Student: What is the target?

Tutor: HPr, a phosphocarrier protein from Eubacteriales bacteria. The binder is an antibody Fv.

Student: The target sequence is: MKEFSYVVTQAEGLHVRPAGILAKQAAKYQSDIWLLFNEKKVSARRLFAIMGLGVKCGASVTVQIEGPDEEQACQDILELFQNQL

The starting heavy and light chains are: VH: EVQLQESGPSLVKPSQTLSLTCSVTGDSISSGILSWIRKFPGNKLEYMGYIFPSDYTDYHPSLKSRISITRDTSKNQHYLQLSSVTTEDTATYYCANTTTMYWGEGTLVTVSA VL: DIVLTQSPATLSVTPGDSVSLSCRASQSLGDDVHWYQQKSHESPRLLIKYGETSTSGIPSRFSGSGSGTDFTLSINSVETEDFGMYFCQQVLGIPLTFGGGTKLEIK

Co-folded model of the target and the binder:
Amino acid sequence: MKEFSYVVTQAEGLHVRPAGILAKQAAKYQSDIWLLFNEKKVSARRLFAIMGLGVKCGASVTVQIEGPDEEQACQDILELFQNQL
Amino acid sequence: EVQLQESGPSLVKPSQTLSLTCSVTGDSISSGILSWIRKFPGNKLEYMGYIFPSDYTDYHPSLKSRISITRDTSKNQHYLQLSSVTTEDTATYYCANTTTMYWGEGTLVTVSA
Amino acid sequence: DIVLTQSPATLSVTPGDSVSLSCRASQSLGDDVHWYQQKSHESPRLLIKYGETSTSGIPSRFSGSGSGTDFTLSINSVETEDFGMYFCQQVLGIPLTFGGGTKLEIK
């Protein structure tokens, strides 16, 4: 299991477009990818669930990744957050 | 126990603005995706739009020019305004927390001259 | 918009019959489908979320199956309280959309 936390830099947080980018990327992997925020845990593959977390600019979200390709998924998802989220 | 209740007029004249209030008890609305749904005669259901925890709104394209969804977290209420109504807007209107899947009881609104 | 097509539009059955209600999507949804029951003069009630997960308090005679574009709600041994409307809903994309509904009625 791999885990990292990231402070969201998008001015409007994890809204429809950033959430859609994340969900599309997360669907490429065999591993389970979870977002944790304010004691909620949701699948990163589910656009509506991501948006329901209410993550705003400046908020820290934790990502957990577990499965057969977790190393590659962790690298790619972290890079996605750094470059596009 | 979470309860959602719609309130507002049951009869609105064409060209007026329909205004509805959703009052929520048993849970805070601040973390939810709050939505308005309507059921037309003939049982067709349509999401009208959403207000997200970030206060971002997203509306059905056919309604975008005449709809507003807002919320007041201090009153634990959210609101629908639909301007320039016609008889085709006659429907049962529901408020919902789409994150938790709780729905209100619904309120019939008739648009008639 | 993602279109959901429910069939049949009306299903007439005798209590005790087992039935299946179909929902077909215009694109693959994975398992992002919910099923609702709506009885006359009531709000919709969530039965099944994400294709197969029953919600709390839902009788075990209700079950969901399918993935991708074809989804089924099954009712094993219909009871008199089960008559009403059934809707599928996709939760993959915005706007969220519903099927046209299946009316389950007494034969």

Where is the site?

Tutor: It spans a helical stretch around target L47 to L53, loop residues such as H15, R46 and K56, and K40 on a strand. Numbering runs sequentially along each chain, not by an antibody scheme. All structures and binding effects here are predicted rather than measured.

Student: What does light I94G do?

Tutor: It is predicted to diminish binding. Glycine removes a branched hydrophobic side chain from CDR-L3. Neither design settles into a reliable pose, so no contact explains the change. The starting design remains the parent, our best so far.

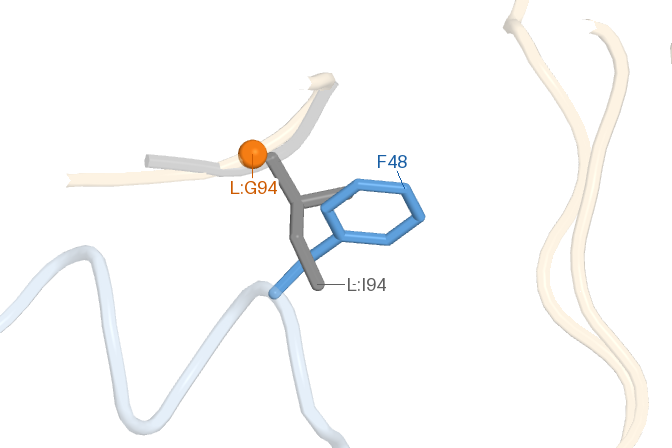
Light I94G near target F48, old binder overlaid on the new pose; close-ups show old side chains gray, new ones orange and target residues blue. Here and below, any dashes link polar atoms that lie close in one sampled model; some don't hold up in repeat predictions, and the text doesn't count them.

Student: And heavy F52N with light Y50R?

Tutor: Predicted binding is weaker. Aromatic rings in CDR-H2 and CDR-L2 give way to an amide and a positive charge, but the pose stays too uncertain to say which matters.

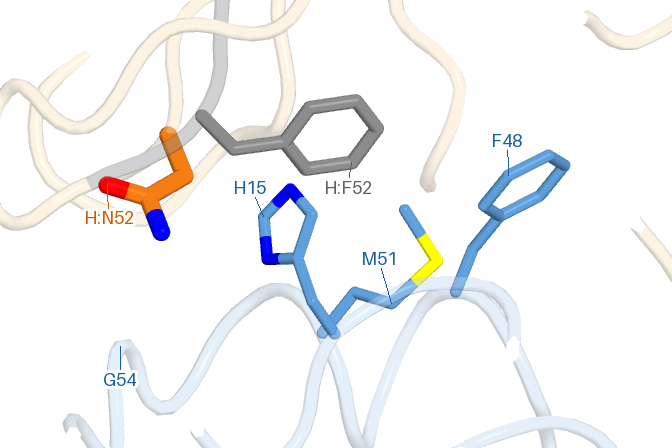
Heavy F52N with target H15, F48, M51 and G54.

Student: What about heavy I33T, light Y50K and light I94D?

Tutor: Together they are expected to reduce affinity. They make CDR-H1, CDR-L2 and CDR-L3 more polar. Losing hydrophobic surface could be costly, though there is no dependable pose to check.

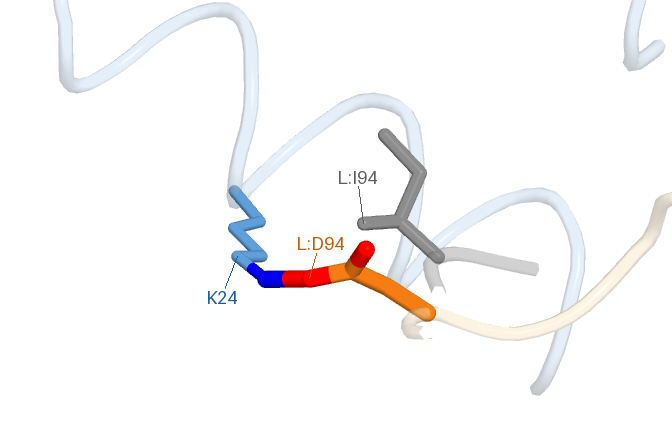
Light I94D near target K24, old binder overlaid on the new pose.

Student: How do heavy S31D and I33H fare?

Tutor: This variant is predicted to bind more weakly. CDR-H1 gains an acid and a polar ring, and its placement on the target remains unresolved.

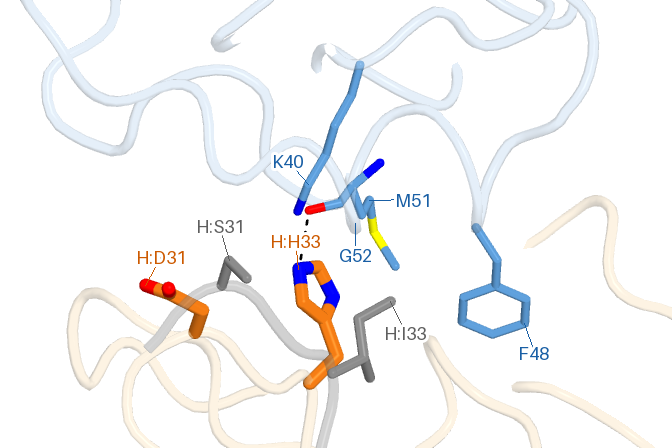
Heavy I33H and S31D with target K40, F48, M51 and G52.

Student: Suppose heavy I33F is paired with light Y50R.

Tutor: That is predicted to diminish binding. Heavy 33 grows bulkier and light 50 turns positive. Every variant with a cation at light 50 has fallen behind, but always with other substitutions and no trustworthy pose.

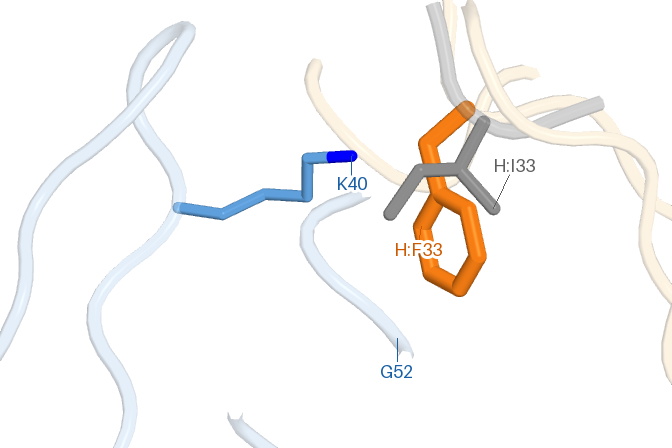
Heavy I33F near target K40 and G52, old binder overlaid on the new pose.

Student: And heavy Y50F, heavy P53N and light I94Q?

Tutor: Predicted binding is weaker again. CDR-H2 loses a hydroxyl and a rigid proline, while CDR-L3 gains an amide. The contacts are too uncertain to interpret, and the parent is still the starting design.

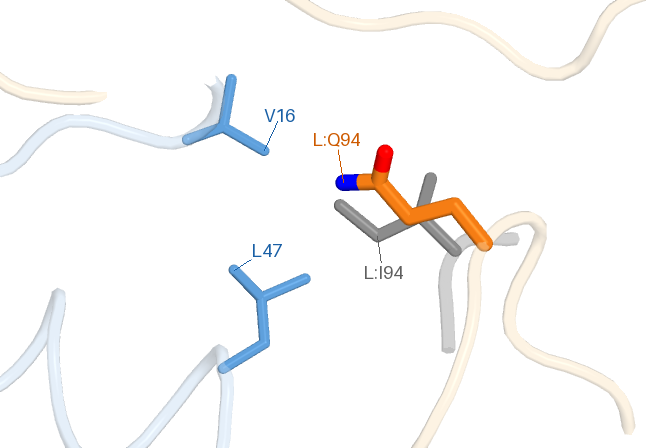
Light I94Q near target V16 and L47, old binder overlaid on the new pose.

Student: What happens with heavy S54L?

Tutor: It is predicted to boost binding. A credible pose now appears, with this CDR-H2 leucine resting against target G54 and K56. Glycine leaves backbone exposed and lysine has a long hydrocarbon stem, so leucine probably finds nonpolar contact that serine cannot offer. This single substitution gives us a new parent.

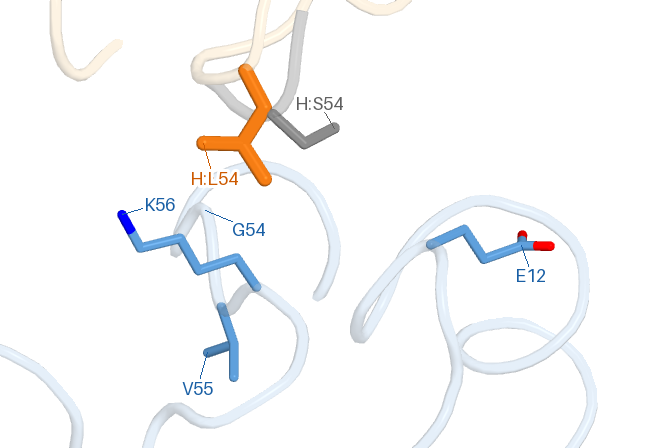
Heavy S54L with target E12, G54, V55 and K56.

Student: What do heavy I33V and light D32E add?

Tutor: They are expected to enhance affinity, and both carry forward. In CDR-H1, isoleucine touches target F48 and G52, while the shorter valine keeps only F48. Neighboring heavy G32 gains a backbone-to-backbone hydrogen bond with target G52, perhaps because the loop can approach more closely, although heavy L54 loses target G54.

In CDR-L1, the longer glutamate keeps aspartate's salt bridge to target R46 and also lies against that arginine. This step cannot divide the credit.

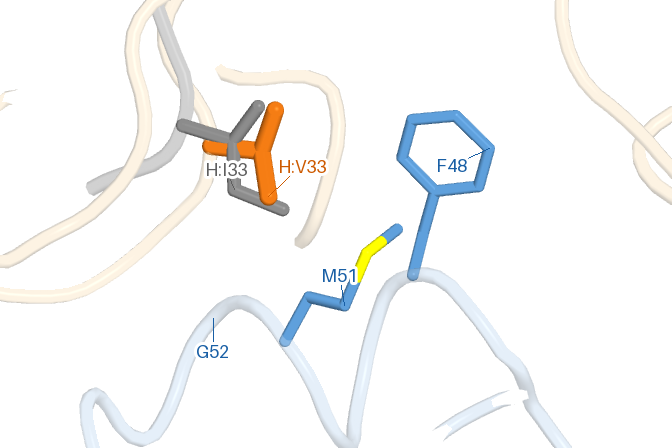
Heavy I33V with target F48, M51 and G52.

Student: How about heavy T99V with light V91L and L96V?

Tutor: The trio is predicted to bind more tightly and becomes the parent. In CDR-H3, threonine only grazes target F48, A49 and G52, whereas valine sits firmly against F48 and A49. Trading a hydroxyl for a methyl plausibly suits that nonpolar patch. In CDR-L3, light 91 still just brushes F48 and light 96 still presses against it. The clearest contact change is at heavy 99, but its effect is not isolated.

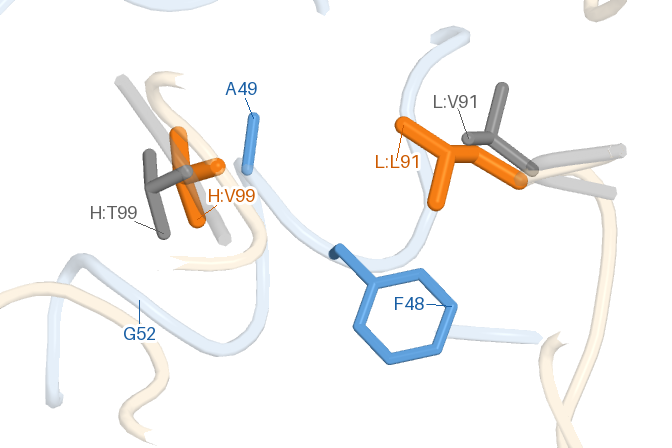
Heavy T99V and light V91L with target F48, A49 and G52.

Student: What does light E52T do?

Tutor: Predicted binding is essentially unchanged. Neither residue at this CDR-L2 position makes lasting contact with the target, which may be why the charge matters little. The parent keeps glutamate.

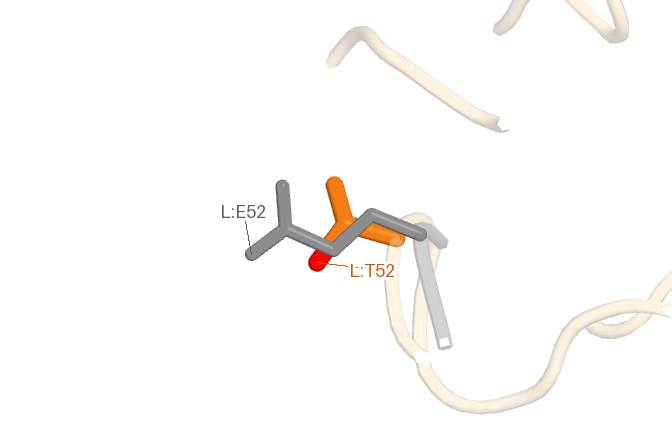
Light E52T, with no target residue close enough to draw.

Student: And heavy G32S with light L92Y?

Tutor: The pair is expected to reduce affinity, so the parent stands. Serine loses glycine's backbone hydrogen bond to target G52, and heavy V33 comes away from target F48. Heavy S31 gains a backbone hydrogen bond to target K40, apparently too little compensation. A side chain at heavy 32 may disturb the loop's close fit. Light 92, in CDR-L3, only skims target L47 either way.

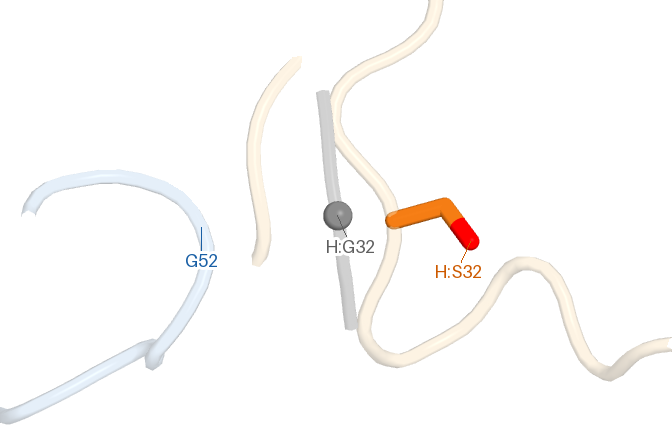
Heavy G32S with target G52.

Student: What if light L92Y comes with heavy D55G and Y56G?

Tutor: That combination is predicted to diminish binding and is dropped. Heavy Y56 in CDR-H2 lies against target H15, and glycine gives up that contact. Heavy 55 has no stable contact before or after, and light 92 still skims target L47. Heavy P53 gains contact with target M51, but the missing ring and a floppier loop may outweigh it.

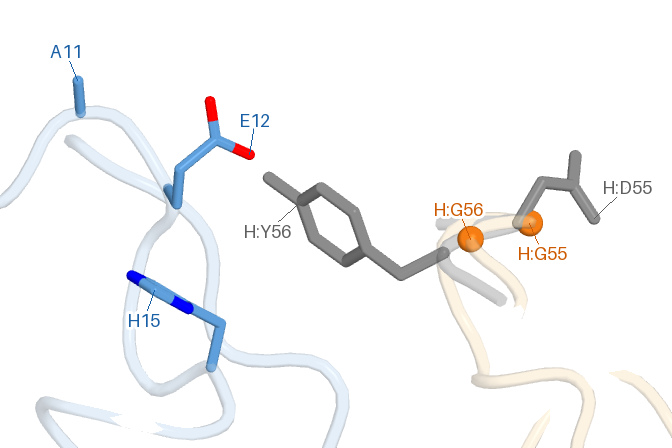
Heavy Y56G and D55G with target A11, E12 and H15.

Student: What about light L92N and G93L?

Tutor: Predicted binding is weaker, leaving the parent in place. Before and after, both CDR-L3 positions make only glancing contact with target L47, and light 93 with F48 too. The contacts do not explain the loss.

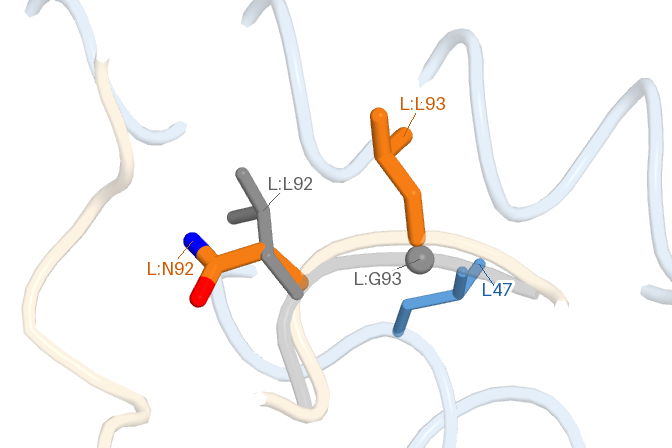
Light G93L and L92N with target L47.

Student: How do heavy G32A, heavy Y56L and light E32D compare?

Tutor: This variant is predicted to bind more weakly than the parent. As with serine, alanine at heavy 32 loses the hydrogen bond to target G52. Heavy V33 again leaves target F48, and heavy V99 leaves A49. Leucine at heavy 56 still meets target H15, while aspartate at light 32 keeps the salt bridge to target R46 but no longer lies against it. The repeated pattern suggests heavy 32 has no room for a side chain, though any of these substitutions could contribute.

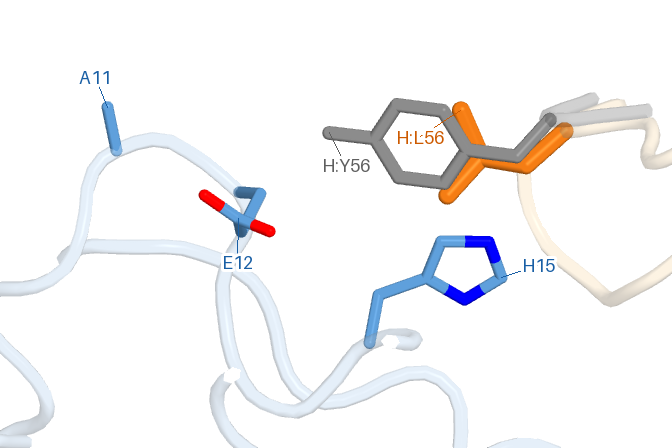
Heavy Y56L with target A11, E12 and H15.

Student: And light L91F alone?

Tutor: It is expected to reduce affinity, so leucine stays. Both side chains merely brush target F48, so the contacts give no explanation. The larger ring might crowd neighboring antibody residues.

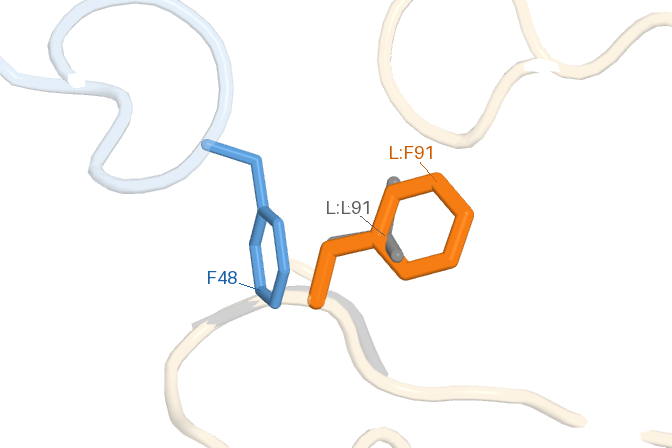
Light L91F with target F48.

Student: What happens with heavy V33I, heavy F52Y and light I94S?

Tutor: Predicted binding is far weaker. Light I94 sits against target F48 and M51, whereas serine hardly reaches F48 and loses M51. Heavy Y50 and V99 also lose F48. Isoleucine at heavy 33 keeps F48 and adds target M51 and G52, and tyrosine at heavy 52 retains phenylalanine's contacts with target H15 and M51. The hydrophobic enclosure of F48 seems to loosen, though no single substitution can be blamed. The parent is kept.

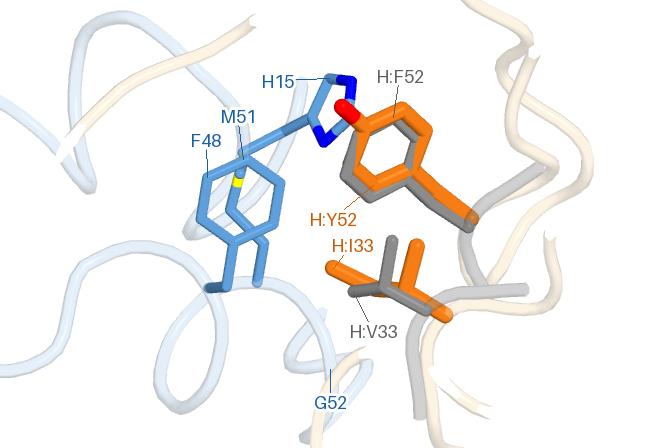
Heavy F52Y and V33I with target H15, F48, M51 and G52.

Student: Which design is best overall?

Tutor: The one with heavy I33V, S54L and T99V plus light D32E, V91L and L96V. It is predicted to bind far more tightly than the start, with moderate confidence in the interface. Its sequences are: VH: EVQLQESGPSLVKPSQTLSLTCSVTGDSISSGVLSWIRKFPGNKLEYMGYIFPLDYTDYHPSLKSRISITRDTSKNQHYLQLSSVTTEDTATYYCANTVTMYWGEGTLVTVSA VL: DIVLTQSPATLSVTPGDSVSLSCRASQSLGDEVHWYQQKSHESPRLLIKYGETSTSGIPSRFSGSGSGTDFTLSINSVETEDFGMYFCQQLLGIPVTFGGGTKLEIK

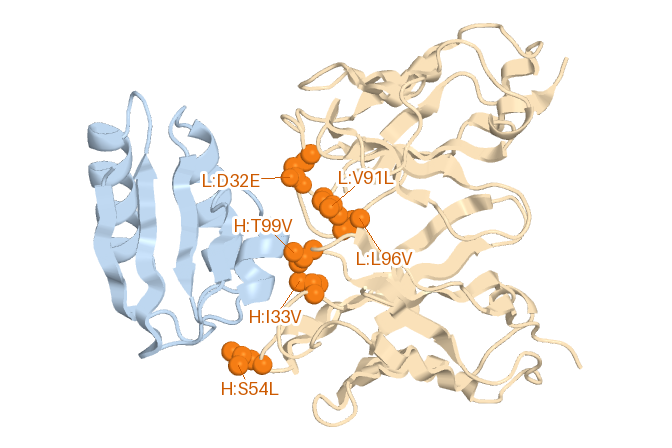
The whole final complex, target pale blue and binder pale orange, with side chains that differ from the start as orange spheres.

Student: So what does this target want from a binder?

Tutor: The predictions favor a largely hydrophobic pocket around target F48, formed by heavy V33, Y50, T98 and V99 with light I94 and V96. They favor acids at light 31 and 32 for salt bridges to target R46, with light Y50 alongside. In CDR-H2, aromatic heavy F52 and Y56 meet target H15, F52 also covers M51, and P53 lies against target G52 and G54. Leucine at heavy 54, beside target K56, is the one gain shown in isolation. Glycine at heavy 32 appears to let the backbone hydrogen-bond to target G52.

They disfavor phenylalanine at light 91 and glycine at light 94. On evidence from combined substitutions only, they also argue against polar residues at light 94, a side chain at heavy 32, removing the one at heavy 56, and a positive charge at light 50, next to the target's arginine.